Biochemist: The target is a type II toxin-antitoxin system RelE/ParE family toxin from Cyanobacteriota, or possibly one domain of it: MPKLNKRAVVIQDLIDIATYISQDNLDAGDRFLYAVEATFQQIAKLPGIGRFSGFTHPRLTQVRQFPVKGFKNYLIYYQVQEDIIDIMHVFQGSQNIPTILQQELKEEDQE

The starting binder is a nanobody, numbered sequentially along its chain: QVQLVESGGGLVQPGRSLRLSCAASGYTISGRYMAWYRQAPGKQRELVASILIFDITRYADSVKGRFTISRDNGKNTVYLQMNSLKPEDTAVYYCNVDFGDYWGQGTQVTVSS

Predicted starting complex, target first:
């Protein structure tokens, strides 16, 4: 099976979402994080399961998206690079995703 | 067969500490959901602490800052370090894996003068 690589920013994405979901019920945040775990396993078994996101930036054309199981408004953004699945972000679909990803590419290039 | 064995409970004075252990067999805990729940007499079982993907930890407000969940993947064991214990913490503590699929038998914690 391909190796899942999870960018450090994904941990913060997950904490932020779980905190938001848990405002009324601690168990609800745990249910979200449990669903994320299951969805990552599904992507690992079938890396092509997510549709292409349709981003036009030349370095983002291979980004795929797939919803968290049971939480359809939350999308996992990832790309497949040979034997590695690069988990980039988990976002609610209303966020300005292309702008965020493009800014991250600019920051990486300045290294 | 999945089996969960809790240990480490007992009778302690307020302000003292206990460390609970949950040893798992037939289930690999690394990278997976594990949680501690507690149930006081006449009350519903409530979530106390959990450890999830990326070792993200979460706590009920009533225990935050006092309890710490952790795990040792080499021993296939999850822990609950309970500091500054209060009488309100008196309960049977259960460990849970796979989000409700498997439960231990519980360990009694009694905090009393």
């Amino acid at each position: 099976m391909p190796k899942l690589n999870k960018r450090a920013v994904v941990i913060q994405d997950l904490i932020d979402i779980a905190t938001y979901i848990s405002q009324d019920n601690l168990d609800a945040g745990d249910r979200f994080l449990y669903a994320v775990e299951a969805t990552f396993q599904q992507i690992a078994k079938l890396p092509g399961i997510g549709r292409f996101s349709g981003f036009t930036h030349p370095r983002l054309t291979q980004v795929r998206q797939f919803p968290v199981k049971g939480f359809k408004n939350y999308l996992i953004y990832y790309q497949v690079q040979e034997d590695i699945i690069d988990i980039m972000h988990v976002f609610q679909g209303s966020q300005n995703i292309p702008t965020i990803l493009q800014q991250e590419l600019k920051e990486e290039d300045q290294e | 067969q999945v089996q969960l064995v809790e240990s480490g409970g007992g009778l302690v004075q307020p302000g003292r500490s206990l460390r609970l252990s949950c040893a798992a067999s037939g289930y690999t805990i690394s990278g997976r959901y594990m949680a501690w729940y507690r149930q006081a007499p006449g009350k519903q079982r409530e979530l106390v602490a959990s450890i999830l993907i990326f070792d993200i930890t979460r706590y009920a407000d009533s225990v935050k800052g006092r309890f710490t969940i952790s795990r040792d993947n080499g021993k296939n064991t999850v822990y609950l370090q309970m500091n500054s214990l209060k009488p309100e913490d008196t309960a049977v503590y259960y460990c849970n894996v796979d989000f409700g699929d498997y439960w231990g038998q519980g360990t009694q914690v009694t905090v009393s003068s």

Structural biologist: All the structures and outcomes here are computed, with each substitution's effect inferred from a predicted complex rather than measured.

Biochemist: The first candidate is Y33K/I56L. The binder's Y33, in CDR1, rests against the target's D30 and Y34, while I56, in CDR2, meets the target's I11 and I15. Does the pair raise predicted binding?

Structural biologist: It doesn't; it lowers it sharply. K33 forms salt bridges with the target's D27 and D30, and L56 trades target I11 for L33. However, the binder's S50 and D98 lose their hydrogen bonds to target D30 and Y34. Those losses may outweigh the new charge pairs, though neither substitution can be blamed individually.

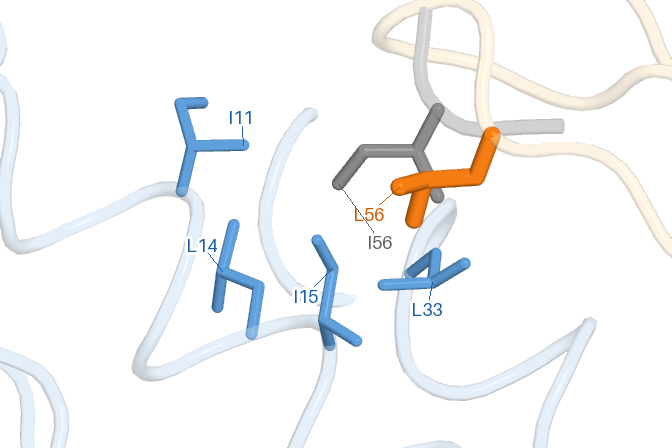
I56L is shown with target I11, L14, I15 and L33, with the old side chain gray, the new one orange and the target's residues blue. Dashes in these pictures mark polar contacts in a single prediction; only those that persist from model to model count as bonds in the text.

Biochemist: Next is F54P in CDR2, where the phenylalanine nestles among the target's K6, I11, L14 and F40. Is this expected to be a worse binder than the running best, still the starting design?

Structural biologist: Yes, it is predicted to bind far worse. Proline makes no lasting contact with the target. It probably cannot reach the largely hydrophobic patch that the aromatic ring covers, and it may distort the loop too.

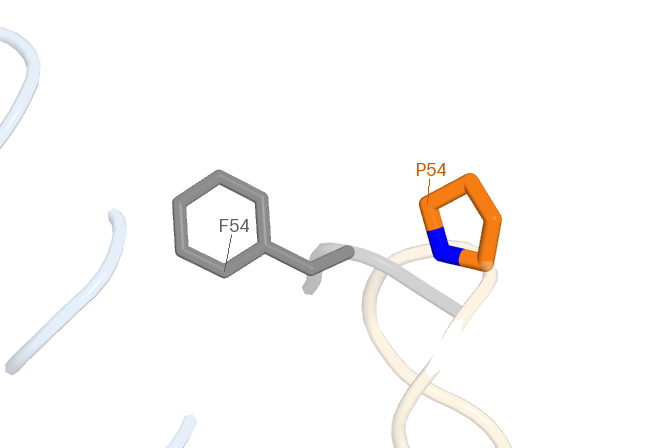
F54P is shown with the old binder laid onto the new pose and no target residue near enough to draw.

Biochemist: R32G/Y33R changes two neighbors in CDR1. R32 lies against the target's E37, and Y33 against its D30 and Y34. Does this variant hold the target more tightly in the model?

Structural biologist: Seemingly yes, and it becomes the running best. G32 only grazes the target, while R33 forms a salt bridge with target D30 and the binder's L52 gains contact with target Y34. Arginine plausibly suits that acidic spot, and glycine may let the loop settle. But the lysine variant also reached D30 and fared badly, so a salt bridge alone doesn't explain the gain.

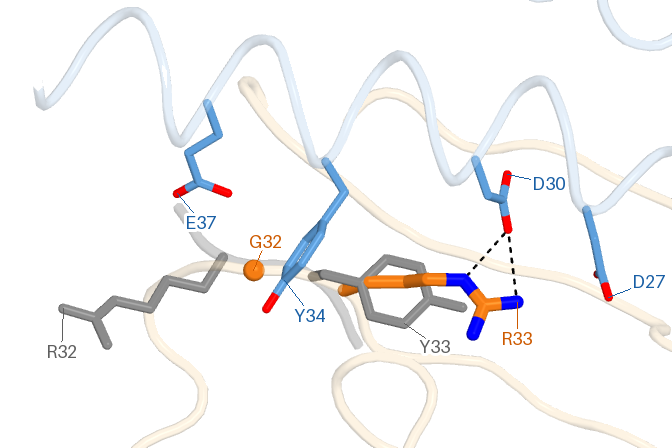
Y33R and R32G are shown with target D27, D30, Y34 and E37.

Biochemist: With R32G/Y33R carried forward, take F54Y, at the ring touching the target's K6, I11, L14 and F40. Does it raise computed binding?

Structural biologist: It doesn't; predicted binding is about flat, so F54 stays. Tyrosine touches the same residues. The ring seems to do the work, with the hydroxyl adding nothing evident.

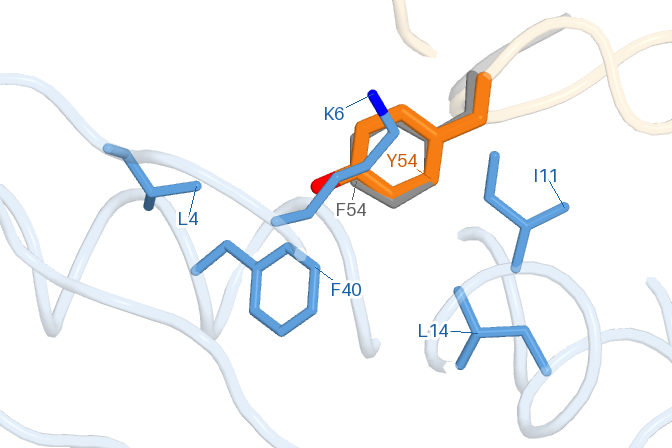
F54Y is shown with target L4, K6, I11, L14 and F40.

Biochemist: Now R58L in CDR2. The arginine hydrogen-bonds to the target's S22 and the backbone of A18 and L26, lies along A18, L26 and G29, and forms a salt bridge with D30. Is the variant predicted to bind worse than the running best?

Structural biologist: No, it is predicted to bind better, and it takes over as the running best. Leucine gives up those polar bonds and sits against the target's L26, G29, D30 and L33. This helical surface offers nonpolar contact, with glycine leaving room, so leucine may fit without the cost of stripping water from a charge. Target D30 also still has the binder's R33 as a partner.

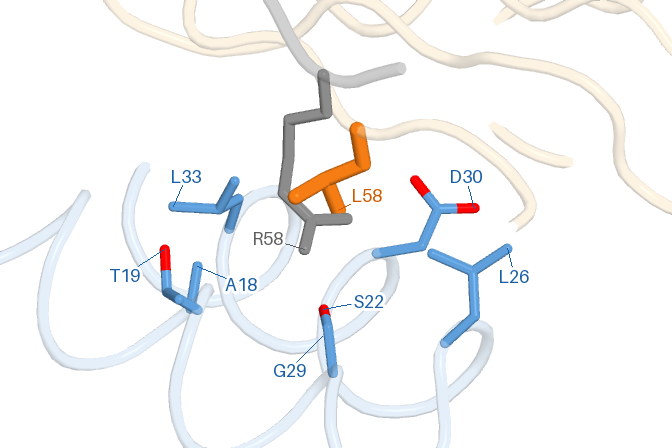
R58L is shown with target A18, T19, S22, L26, G29, D30 and L33.

Biochemist: On top of R32G/Y33R/R58L comes I56P. The isoleucine now touches the target's L14, I15 and L33. Does the modelled grip tighten?

Structural biologist: Seemingly not; it loosens greatly. Proline keeps target L14 and L33 but loses I15. The binder's I53 and F54 gain backbone hydrogen bonds to target E37, while I53 leaves target F40. Proline probably reshapes the loop at the expense of hydrophobic packing.

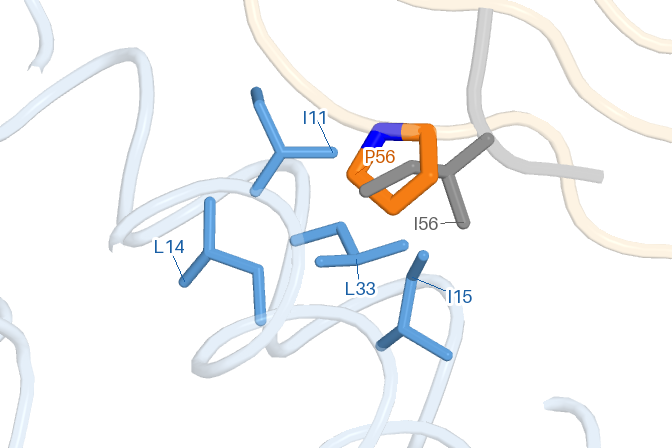
I56P is shown with target I11, L14, I15 and L33.

Biochemist: L52F replaces a CDR2 leucine that lies against the target's L33 and Y34. Does it raise predicted binding?

Structural biologist: It doesn't; it lowers it a great deal. Phenylalanine keeps those neighbors and adds target D30, but the binder's I53 loses target F40. The larger ring may wedge the loop out of position.

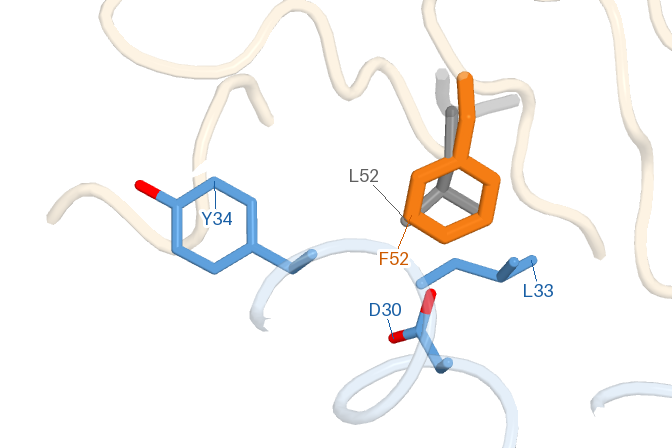
L52F is shown with target D30, L33 and Y34.

Biochemist: S50Q/Y59F is also in CDR2. S50 hydrogen-bonds to the target's D30, and Y59 only brushes its L26. Is this a worse binder than the running best in the prediction?

Structural biologist: Yes, far worse. The binder cannot be placed reliably, so there are no new contacts to read. Glutamine may be too long for the serine's spot, but the effect of Y59F can't be separated out.

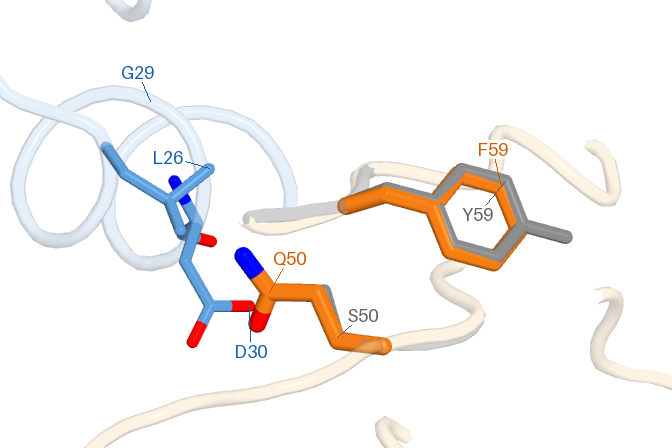
S50Q and Y59F are shown with target L26, G29 and D30, the variant laid onto the earlier design's pose.

Biochemist: What about S50Y alone, replacing that serine bonded to the target's D30? Is it expected to hold on more tightly?

Structural biologist: Seemingly not; the predicted grip is much looser, again with no trustworthy pose. Tyrosine has a hydroxyl too, but carries it at the end of a bulky ring. I infer that there is little room beside target D30.

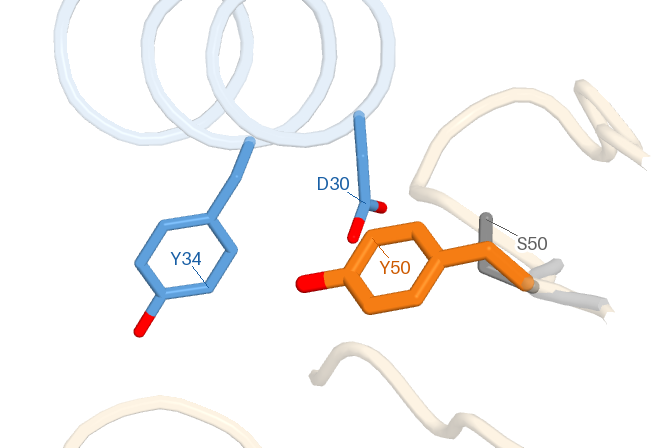
S50Y is shown with target D30 and Y34, the variant laid onto the earlier design's pose.

Biochemist: In I53L/L58F, the CDR2 residue I53 touches the target's E37 and F40, and L58 touches its L26, G29, D30 and L33. Does the pair raise computed binding?

Structural biologist: It doesn't; computed binding falls steeply, and the binder's placement becomes uncertain. Both positions stay hydrophobic, which suggests that shape matters. The shifted branch at 53, the ring at 58, or both could be responsible.

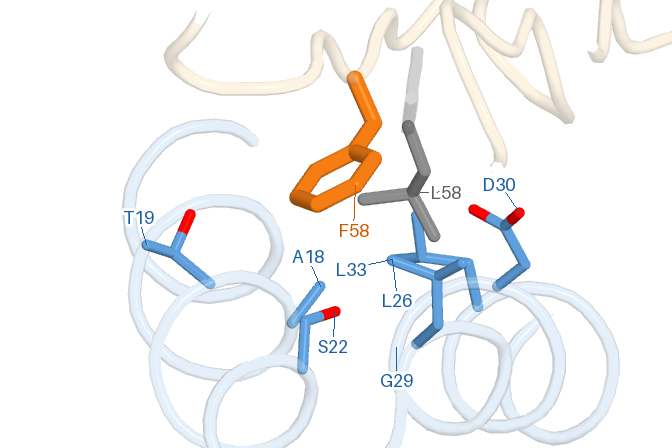
L58F is shown with target A18, T19, S22, L26, G29, D30 and L33.

Biochemist: Then there is F54V/L58H. F54 covers the target's K6, I11, L14 and F40, and L58 its L26, G29, D30 and L33. Is predicted binding worse than for the running best?

Structural biologist: Yes, much worse, and no dependable complex emerges. Valine has less reach than phenylalanine, and histidine puts a polar ring where leucine fits. Either could plausibly weaken the packing.

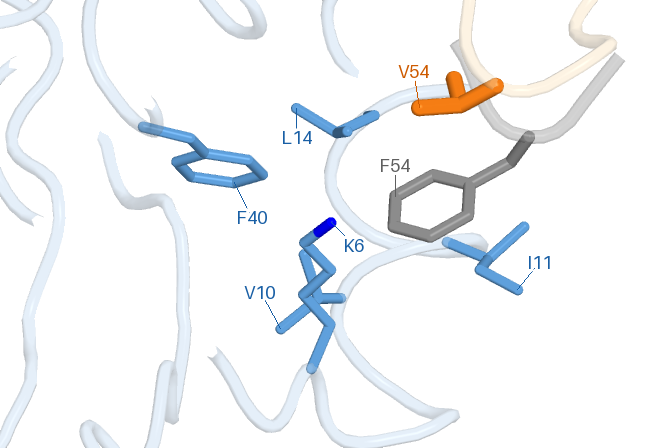
F54V is shown with target K6, V10, I11, L14 and F40, the variant laid onto the earlier design's pose.

Biochemist: G32L/D98L involves two loops. G32 in CDR1 skims the target's E37, and D98 in CDR3 leans on its Y34. Does this variant hold on more tightly in the model?

Structural biologist: Seemingly not; its grip loosens markedly. L32 finds no stable partner, L98 still meets target Y34, and the binder's I53 slips off target F40. The leucines bring no new contacts and may disturb the loops, though their effects can't be told apart.

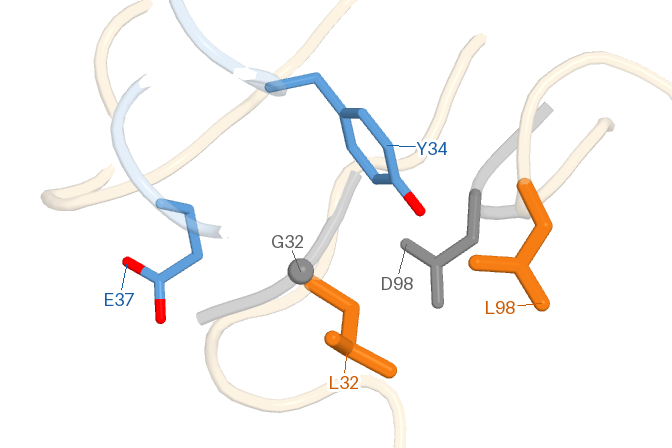
D98L and G32L are shown with target Y34 and E37.

Biochemist: R33F replaces the arginine that forms a salt bridge with the target's D30 and rests on its Y34. Does it raise predicted binding?

Structural biologist: It doesn't; it lowers it drastically, leaving the pose unresolved. Phenylalanine can offer the aspartate neither a charge nor a hydrogen bond, whereas even the original tyrosine has a polar tip. This single substitution suggests that R33 matters in the running best.

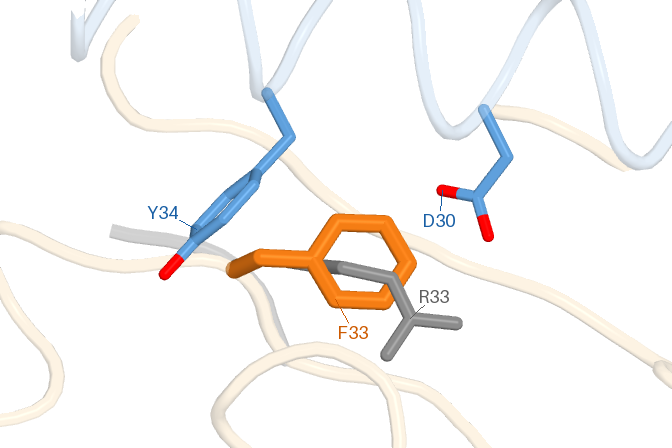
R33F is shown with target D30 and Y34, the variant laid onto the earlier design's pose.

Biochemist: L58V shortens the side chain lying on the target's L26, G29, D30 and L33. Is it expected to bind worse than the running best?

Structural biologist: Yes, the prediction is far worse. Valine retains only target L26, and the binder's I53 shifts from target F40 to V36. Being nonpolar is apparently not enough at 58; the side chain also needs leucine's reach.

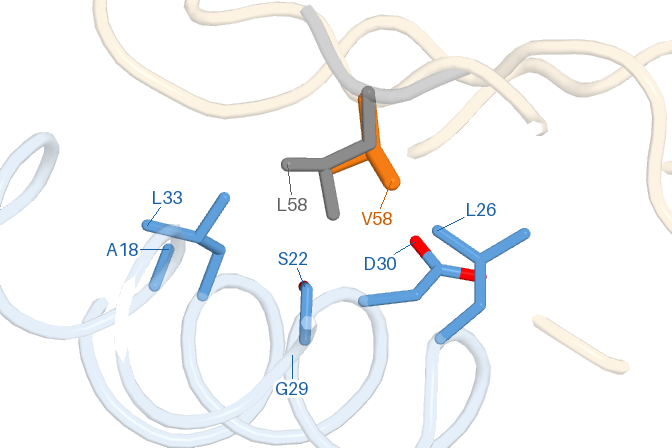
L58V is shown with target A18, S22, L26, G29, D30 and L33.

Biochemist: S50T adds a methyl group to the serine that hydrogen-bonds to the target's D30. Does the modelled hold tighten?

Structural biologist: Seemingly not; it stays similar, and S50 is retained. Threonine preserves the hydrogen bond and also nudges against target D30. A short side chain with a hydroxyl appears to satisfy this spot.

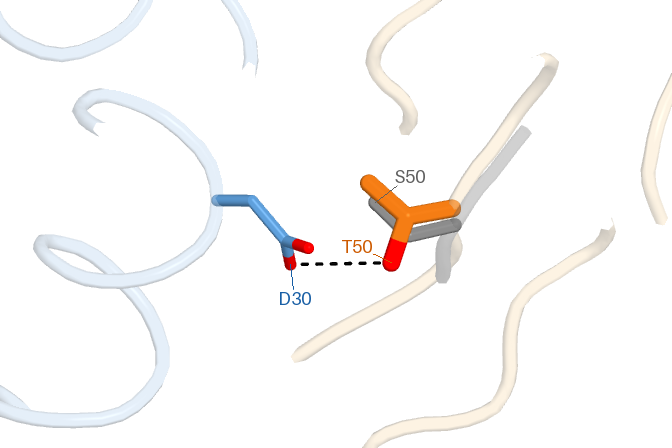
S50T is shown with target D30.

Biochemist: Consider G31Q/F54Y. The binder's G31, in CDR1, hardly reaches the target's E37, while F54 sits among its K6, I11, L14 and F40. Does the pair raise computed binding?

Structural biologist: It doesn't; computed binding drops a long way. Q31 remains peripheral and Y54 keeps the ring's contacts, but the binder's I53 loses target F40 and L58 loses target L26. F54Y alone was about neutral, so I suspect the loss of glycine's flexibility. That comparison predates R58L, however, so a combined effect is possible.

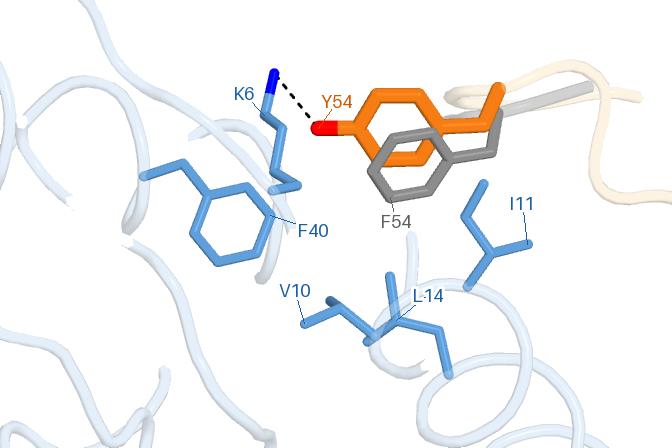
F54Y is shown with target K6, V10, I11, L14 and F40.

Biochemist: L52W puts tryptophan in place of the leucine against the target's L33 and Y34. Is this predicted to be a worse binder than the running best?

Structural biologist: Yes, far worse. Tryptophan keeps those contacts and hydrogen-bonds to target D30, but the binder's R33 loses target Y34, I53 loses F40, and F54 loses L14. As with phenylalanine, extra bulk here seems to displace its neighbors.

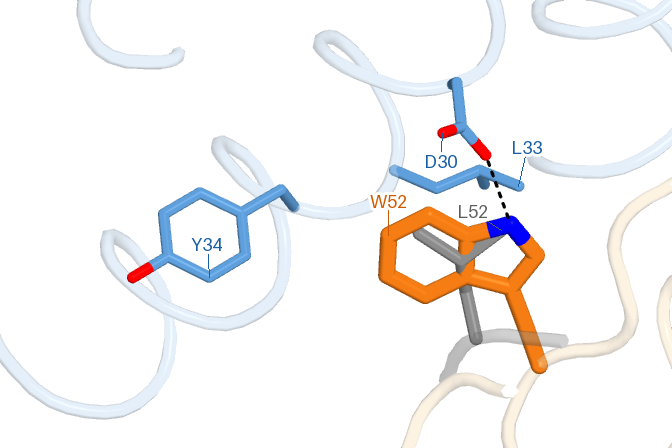
L52W is shown with target D30, L33 and Y34.

Biochemist: Which design comes out best overall?

Structural biologist: It is R32G/Y33R/R58L, which has a confidently modelled interface and is predicted to bind far better than the start: QVQLVESGGGLVQPGRSLRLSCAASGYTISGGRMAWYRQAPGKQRELVASILIFDITLYADSVKGRFTISRDNGKNTVYLQMNSLKPEDTAVYYCNVDFGDYWGQGTQVTVSS

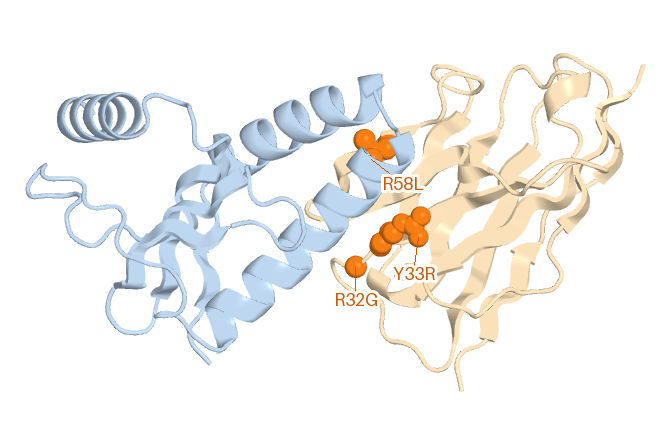
The final complex is shown with the target pale blue, the binder pale orange and the side chains that differ from the start as orange spheres.

Biochemist: So what does this target want from a binder?

Structural biologist: The predictions favor a closely fitted, hydrophobic CDR2 against the target's helices. That means leucine at 52 on target L33 and Y34, isoleucine at 53 on E37 and F40, and an aromatic ring at 54 among K6, I11, L14 and F40. Isoleucine at 56 covers target L14, I15 and L33, and leucine at 58 lies over L26, G29, D30 and L33.

For the target's D30, they favor arginine at binder position 33 and serine or threonine at 50. The binder's D98 and F99 flank target Y34 and framework L47 meets L26 and D30, though none of these was changed alone. The glycines at binder positions 31 and 32 look worth keeping, on evidence from paired substitutions.

They argue against proline at 54 or 56, large rings at 50 or 52, phenylalanine at 33 and valine at 58. A new contact seems to be poor compensation for unsettling the existing packing, and many of the variants predicted to be weaker pull the binder's I53 away from the target's F40.